Side-chain substitutions in an antibody Fv directed at a Pseudonocardia DUF5335 protein

The target is a DUF5335 family protein from Pseudonocardia, and the sequence used here may represent one domain of it. Its binding site combines a helix, a neighbouring group of strands and the loops around them. The binder is an antibody Fv of 238 residues. All structures and effects on binding described here come from computational prediction, not from laboratory measurement.

Target sequence: MSESGAKSAHDDWRRTLDQLTAEHLGDKVTIELVDPTLGHQHEAEQKPFAYANYDHKDDVVIVAVGQDSPDEPILRHMVWHPKEINVADDPSLPPAFRVVEPDGTTTLVTFFHQTVPA

Starting Fv: VH: EVQLVESGAEVKKPGASVKVSCKASGYTSPINFMHWVRQAPGQRLEWMGWIIPSSGVTKYSQKFQDRVTITRDTSASTAYMELSSLRSEDTAIYYCARLDIDIDDDSGGNLLFKLFYWGQGTLVTVSS VL: QSALTQPASVSGSPGQSITISCTGTSSDIGRYDLVSWFQQHPGKAPKLMLYDVSSRASGVSSRFSGSKSGNTASLTISGLQAEDEADYYCSSYRKGAGWVFGGGTKLTVL

Predicted complex (target, then binder):
């Protein structure tokens, strides 16, 4: 694979995550870590979404969330050396994307509008 | 402190194009939006579009989408707005304005900041 | 795209309080706490006064306060002073459209 081909793929990830960040400003987000062996865990549940980006220099996806109270830790969820990034395209499901690591570990990020219908 | 410095005033003829630059200095948040906003003499602010400099993703207002191109040079920390097919009604001050999104964890709490910074403005005069 | 709605002008006397409204929709002001207010004196660039509805920018007097209810944000200036005479703009994020500005309000101090 050529150098220009790898750079173009990383530019696509950067664009995708910046578009998701712009589209979901002000939303809440849930971050789940899905391990093929251990099942899944919630890393963040319904927290204020700050941004998602791809840092090309360090080859890392960063999903940043704020907190609902000062008691809670800051979360910058990092996925090092991602293998693939997929955006959900089914409009019947909540907006989401996933980042897959080489070992199959998957980070699933789901967006929620702050106002939930009763 | 964040500063946005725009290029100097321009005088153009109808039908020409103009390219205004906006150089940022100081802290840069992980995500920011560089907006272009114009203000014709005696008129109110009018949004033209934005770019996310990290990726080059843009969005344009429907009014300008056929004539405006917003670009950036990340190595120079500079955004550009080019407006083509100029008309006399395009005479205005053109501002860049940057919205930063960041988390400040130094204050003992997690604060999500959405701050705007403005350039000094670039006067573009279109005269026949 | 439509601007956020502001009154064209408001006026007040020194020492009074005034309020400038900014009305949007459920897709912007009603959805997000992302309202900013800008002050612009003639011939100068806009200056950030308030962000995130009610937070004051550095160096901005406590005479300036902000709030919102439903789809309407408000800027209140108490203890009105001559130097407050300026144009005031609101902005918000609108889902699907990006950032939008109000049409501006001219504040006159009589």
């Amino acid at each position: 694979m050529s150098e220009s081909g790898a750079k173009s793929a990383h530019d696509d990830w950067r664009r995708t995550l910046d578009q998701l960040t712009a589209e979901h400003l002000g939303d809440k987000v849930t971050i789940e870590l899905v391990d093929p062996t251990l099942g899944h865990q919630h890393e963040a549940e319904q927290k204020p979404f700050a941004y998602a980006n791809y840092d090309h220099k360090d080859d890392v996806v960063i999903v940043a969330v704020g907190q609902d109270s000062p008691d809670e830790p800051i979360l910058r969820h990092m996925v090092w050396h991602p293998k693939e990034i997929n955006v959900a395209d089914d409009p019947s499901l909540p907006p989401a994307f996933r980042v897959v690591e080489p070992d199959g570990t998957t980070t699933l990020v789901t967006f929620f509008h702050q106002t939930v219908p009763a | 402190e964040v500063q946005l410095v725009e290029s100097g005033a321009e005088v153009k003829k109808p039908g020409a194009s103009v390219k205004v630059s906006c150089k940022a200095s100081g802290y840069t948040s992980p995500i920011n939006f560089m907006h272009w906003v114009r203000q014709a003499p005696g008129q109110r602010l009018e949004w033209m579009g934005w770019i996310i400099p990290s990726s080059g993703v843009t969005k344009y207002s429907q009014k300008f989408q056929d004539r405006v191109t917003i670009t950036r040079d990340t190595s120079a920390s500079t955004a550009y707005m080019e407006l083509s097919s100029l008309r006399s009604e395009d005479t205005a001050i053109y501002y860049c304005a940057r919205l930063d999104i960041d988390i400040d964890d130094d204050s003992g709490g997690n604060l999500l900041f959405k701050l705007f910074y403005w350039g000094q403005g670039t006067l573009v005069t279109v005269s026949s | 795209q439509s601007a956020l709605t502001q009154p064209a002008s408001v006026s007040g006397s020194p020492g009074q309080s005034i309020t400038i409204s900014c009305t949007g929709t459920s897709s912007d002001i009603g959805r997000y706490d992302l309202v900013s207010w800008f002050q612009q004196h003639p011939g100068k660039a806009p200056k950030l006064m308030l962000y995130d509805v009610s937070s004051r920018a550095s160096g901005v007097s406590s005479r300036f306060s902000g709030s919102k209810s439903g789809n309407t944000a408000s800027l209140t200036i108490s203890g009105l002073q001559a130097e407050d005479e300026a144009d005031y703009y609101c902005s918000s994020y609108r889902k699907g459209a990006g950032w939008v500005f109000g049409g501006g309000t001219k504040l006159t101090v009589l």

Residues are numbered sequentially along each chain, rather than by an antibody convention. Binder residues carry the prefix VH or VL, and all others belong to the target.

In the starting model, CDR-H2 lies against Arg14, Arg15, Asp18 and Gln19 of the helix. CDR-H1 reaches Thr21, Ala22, Leu25 and Tyr51, while CDR-H3 meets Leu25, Ala50, Gln67, Glu72, Ile74 and Arg76. VL touches Ala22, Leu25 and His113. Each mutant is made from, and compared with, the best design so far, called the reference.

1. Predicted affinity after VH L111E stands below that of the reference. VH Leu111, in CDR-H3, has no steady contact with the target, yet the glutamate mutant cannot be placed with confidence. No lost contact accounts for this. The leucine may help to organize the loop in a way that a charged side chain cannot. The starting design remains the reference.

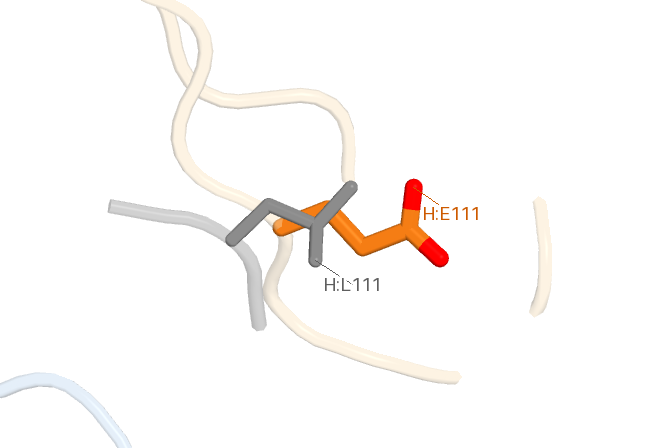
VH L111E laid onto the reference pose, with the old side chain gray and the new one orange; target residues, blue in these close-ups, are too distant to be drawn here. Here and below, any dashes link polar atoms that lie close in one sampled model; the discussion ignores those that don't recur across predictions.

2. For the VH D105I mutant, the predicted verdict is an impaired binder. In the reference, VH Asp105 of CDR-H3 rests against Ile74 and forms a salt bridge with Arg76. Isoleucine could in principle pack against Ile74, but it offers the arginine no counter-charge, which may be why no reliable pose emerges. The aspartate is kept.

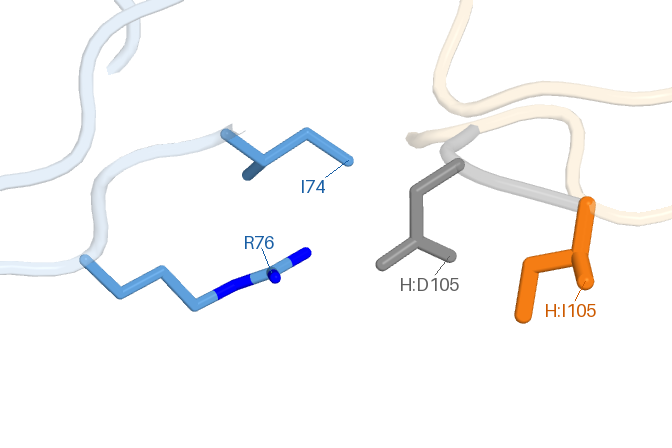
VH D105I laid onto the reference pose, beside Ile74 and Arg76.

3. VH V57I is predicted to be binding-neutral. VH Val57, in CDR-H2, lies against Arg15 and Gln19. Isoleucine preserves these contacts and, being one carbon larger, also reaches Asp18. This polar stretch of helix appears to have room for the extra bulk without rewarding it, and the reference is unchanged.

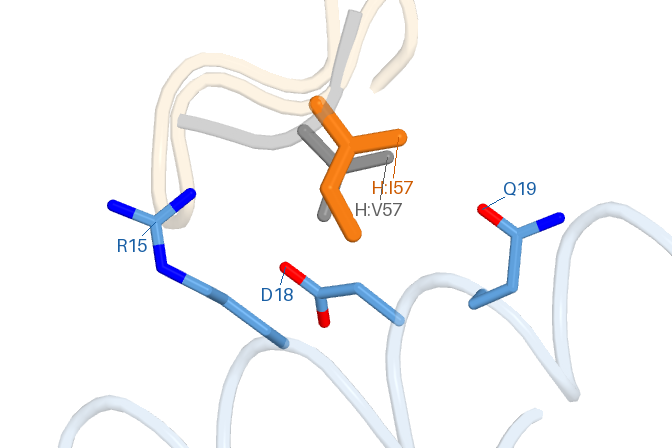
VH V57I with Arg15, Asp18 and Gln19.

4. With VH S55Q and VH D105L together, computed affinity falls below that of the reference. VH Ser55 nestles against Arg14, Arg15 and Asp18 and hydrogen-bonds to the last of these, an arrangement that the longer glutamine might struggle to reproduce. Leucine at VH 105, like isoleucine before it, cannot pair with Arg76. The double mutant has no dependable pose, and the loss cannot be assigned to either substitution. Neither is kept.

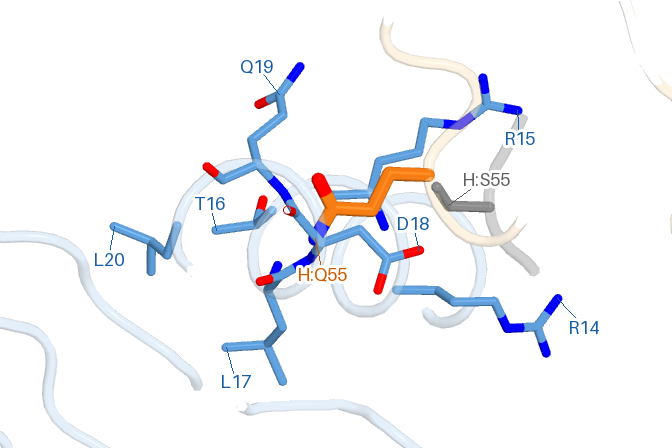
VH S55Q laid onto the reference pose, beside the helix from Arg14 to Leu20.

5. The mutant combining VH I52D and VH N110L is modelled as an impaired binder. VH Ile52 packs against Asp18, so an aspartate here would bring like charges together. VH Asn110 touches Gln67 and Ile74 and hydrogen-bonds to the backbone of Glu72, which a leucine side chain cannot do. Either change could explain why the complex is no longer predicted with confidence, and both are discarded.

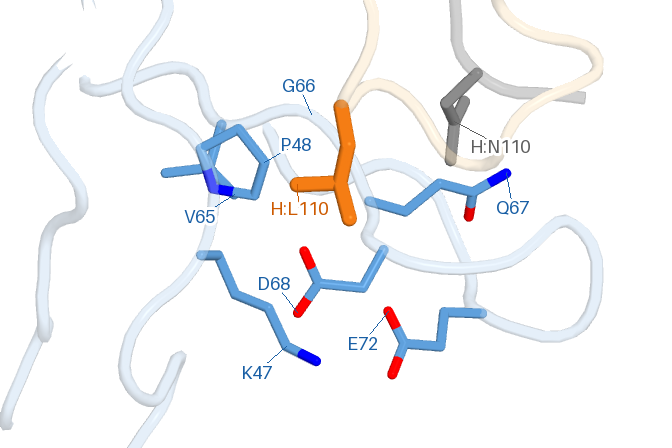
VH N110L laid onto the reference pose, with nearby residues including Pro48, Gln67 and Glu72.

6. VH S54D is a predicted loss for binding. The hydroxyl of VH Ser54 can donate a hydrogen bond, and the residue is bonded to Asp18 in the reference. Aspartate replaces this donor with a negative charge facing another carboxylate. Repulsion is a plausible cause of the loss, although the mutant's pose is too uncertain to show it. Serine stays.

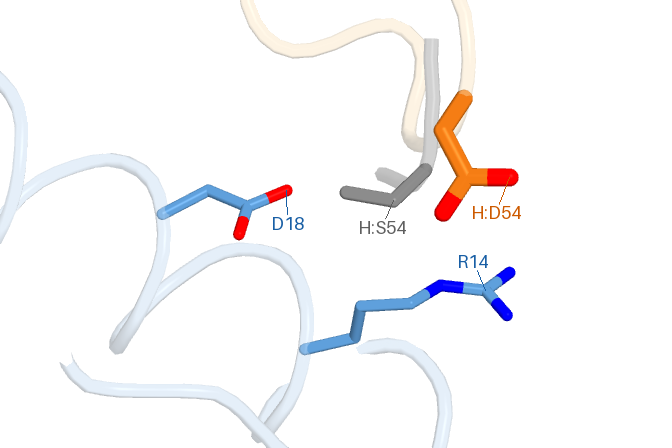
VH S54D with Arg14 and Asp18.

7. Expected affinity after VH F33E lies below that of the reference. The ring of VH Phe33, in CDR-H1, covers Ala22 and Leu25, a nonpolar patch where the helix gives way to a loop. A glutamate there would probably have to shed water without gaining a charged partner. No convincing pose is found, and the phenylalanine is retained.

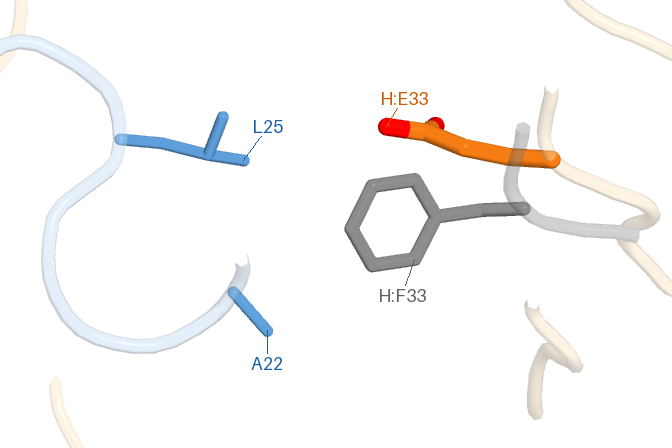
VH F33E laid onto the reference pose, beside Ala22 and Leu25.

8. For VH K114R, the predicted verdict is a greatly improved binder. VH Lys114, in CDR-H3, makes no lasting contact, whereas arginine hydrogen-bonds to the backbone of Phe49. The charge is the same, so the benefit probably comes from the greater reach and additional donors of the guanidinium group. Other contacts shift too: VH Asp102 gains a salt bridge with Arg76, and backbone hydrogen bonds link VH Ile103 to Arg76 and VH Pro30 to Asn53, while VH Ile103 leaves Ala50. This mutant becomes the reference.

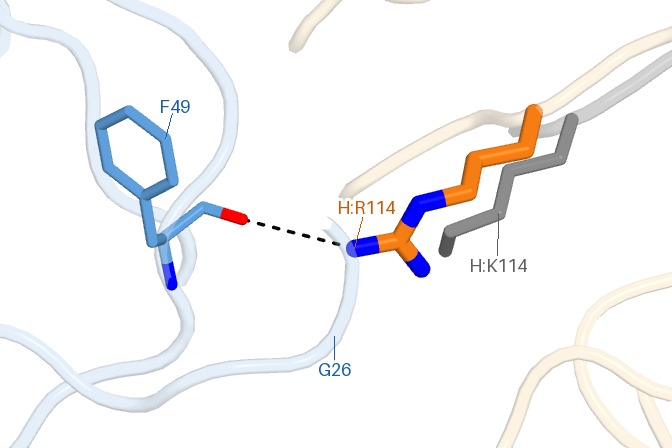
VH K114R with Gly26 and Phe49.

9. VH G108S is predicted to be a large loss for binding. VH Gly108 has no persistent contact with the target, so the contacts do not explain the result, and the mutant gives no trustworthy pose to inspect. Glycine permits backbone angles that other residues disfavor, and CDR-H3 may need that freedom here. The glycine is kept.

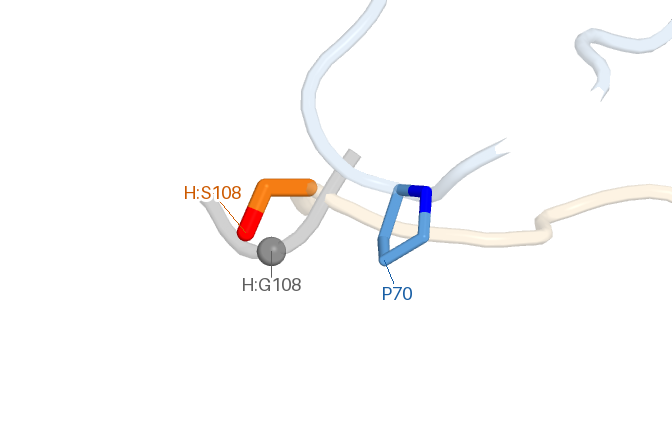
VH G108S laid onto the reference pose, near Pro70.

10. Modelled affinity after VH I31V is about level with that of the reference. VH Ile31, in CDR-H1, packs against Thr21 and Tyr51. The smaller valine holds on to Tyr51 but exchanges Thr21 for Asn53. New backbone hydrogen bonds also join VH Ser54 to Arg14 and VH Ser55 to Asp18, with no evident net benefit. Either branched side chain seems to serve beside the tyrosine, and the reference is unchanged.

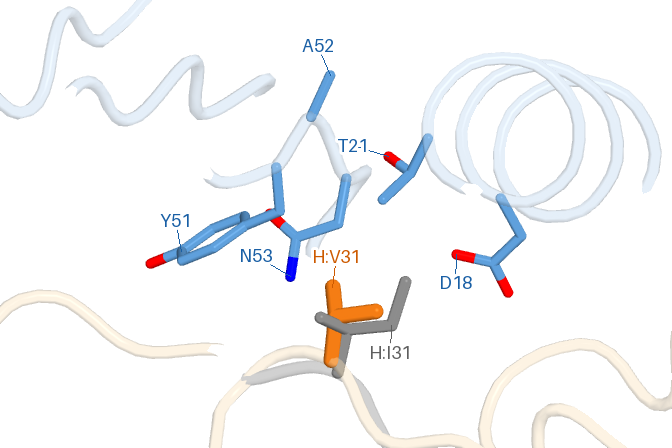
VH I31V with Asp18, Thr21, Tyr51, Ala52 and Asn53.

11. The mutant combining VH I31V and VH F116W is predicted to be an improved binder. VH Val31 again lies against Tyr51 and Asn53, while VH 116, at the end of CDR-H3, has no steady target contact as either phenylalanine or tryptophan. Because valine alone was neutral, the gain points to the tryptophan, on its own or in concert with valine. The contacts do not account for it: VH Pro30 loses its hydrogen bond to Asn53, VL Arg31 its bond to His113, and VH Ile103 its packing against Ala64. The larger ring may instead support the loop from within the Fv. Both substitutions pass into the new reference.

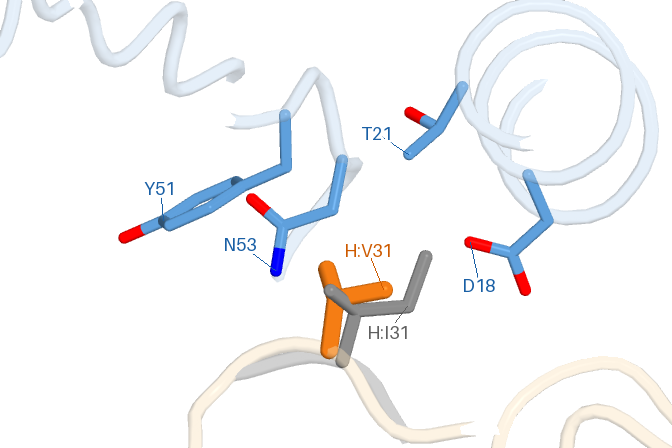
VH I31V in the double mutant, with Asp18, Thr21, Tyr51 and Asn53.

12. VH S55R is a large loss for predicted binding. Serine fits against Arg14, Arg15 and Asp18, with a hydrogen bond to Asp18. In the mutant the Fv adopts a different pose, in which VH Arg55 forms a salt bridge with Asp27 and hydrogen-bonds to His113 and the backbone of His24 and Leu25. These attractive contacts come at the price of the original arrangement. A long, positive side chain probably fits poorly beside the helix's arginines, and a preference for a small residue would also agree with the earlier glutamine double mutant. Serine is retained.

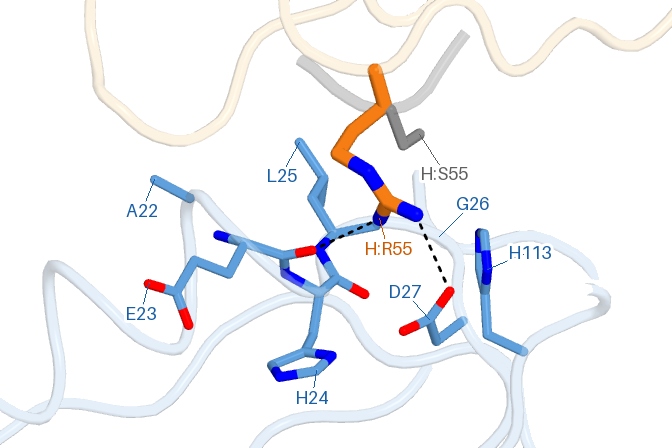
VH S55R with the previous binder laid onto the new pose, showing Ala22 to Asp27 and His113.

13. With VH F33Y and VH I103M together, computed affinity stands far below that of the reference. Tyrosine adds a hydroxyl to the ring that covers Ala22 and Leu25, and polarity may be unwelcome there, as the glutamate mutant suggested. VH Ile103 packs against Ile74 and Arg76 and makes a backbone hydrogen bond to Arg76, which the more flexible methionine might support less well. The pose is unreliable and the two effects cannot be separated. Neither substitution is carried forward.

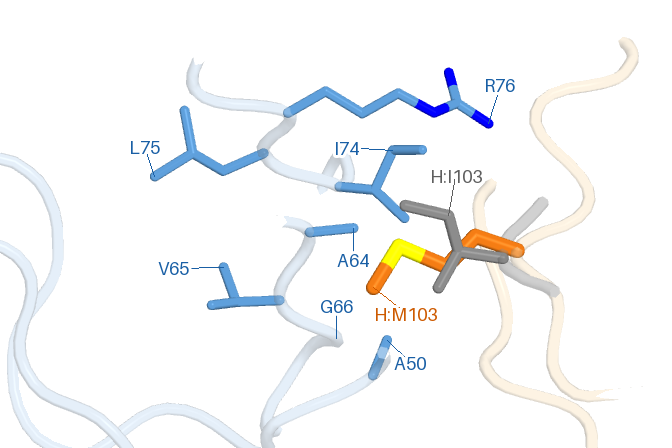
VH I103M with surrounding residues including Ala50, Ala64, Ile74 and Arg76.

14. For VL Y93K, the predicted verdict is an improved binder. In the current reference, VL Tyr93 of CDR-L3 only grazes Ala22. Lysine hydrogen-bonds to the backbone of Ala22, Glu23 and Leu25 and also packs against Leu25. The end of a helix exposes carbonyl oxygens, which likely suit a flexible side chain with a positive tip. VH Ile101 and VH Arg114 gain contact with Leu25 as VH Phe33 loses it, and VL Tyr32 settles against Gly26. This mutant becomes the reference.

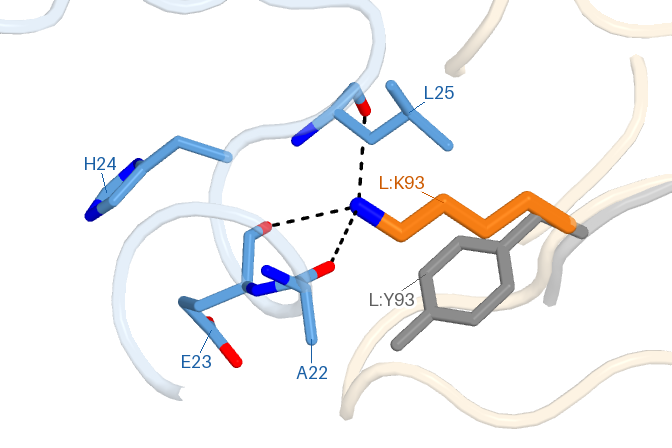
VL Y93K with Ala22, Glu23, His24 and Leu25.

The best design overall carries VH I31V, VH K114R, VH F116W and VL Y93K. It is predicted to bind far better than the starting Fv, and its interface is modelled with confidence.

Final Fv: VH: EVQLVESGAEVKKPGASVKVSCKASGYTSPVNFMHWVRQAPGQRLEWMGWIIPSSGVTKYSQKFQDRVTITRDTSASTAYMELSSLRSEDTAIYYCARLDIDIDDDSGGNLLFRLWYWGQGTLVTVSS VL: QSALTQPASVSGSPGQSITISCTGTSSDIGRYDLVSWFQQHPGKAPKLMLYDVSSRASGVSSRFSGSKSGNTASLTISGLQAEDEADYYCSSKRKGAGWVFGGGTKLTVL

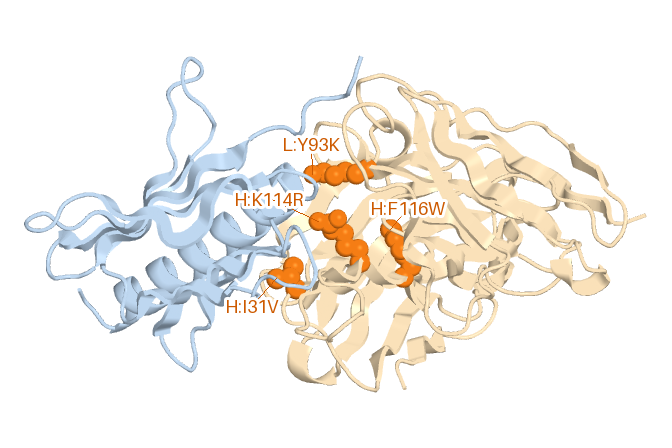
The final complex, with the target pale blue, the binder pale orange and the side chains that differ from the start shown as orange spheres.

For this target, the predictions favor long, positively charged hydrogen-bond donors directed at exposed backbone: arginine at VH 114 for Phe49, and lysine at VL 93 for the end of the helix. Around these, they favor nonpolar cover for Ala22, Leu25 and Ala50, supplied by VH Phe33, Trp50, Ile101 and Leu112 and by VL Leu34 and Trp99. Small serines suit VH 54 and 55 beside Asp18, and either valine or isoleucine serves at VH 31 and 57.

Near Ile74 and Arg76, the favored design keeps VH Ile103 and Asp105, although the aspartate's original salt bridge is absent from the final model. Residues with little or no direct contact also appear to matter, with glycine preferred at VH 108, leucine at VH 111 and tryptophan, tested only alongside VH Val31, at VH 116. The predictions argue against acidic side chains facing Asp18 or the Ala22–Leu25 patch, a long basic residue at VH 55, and an aliphatic replacement for VH Asp105.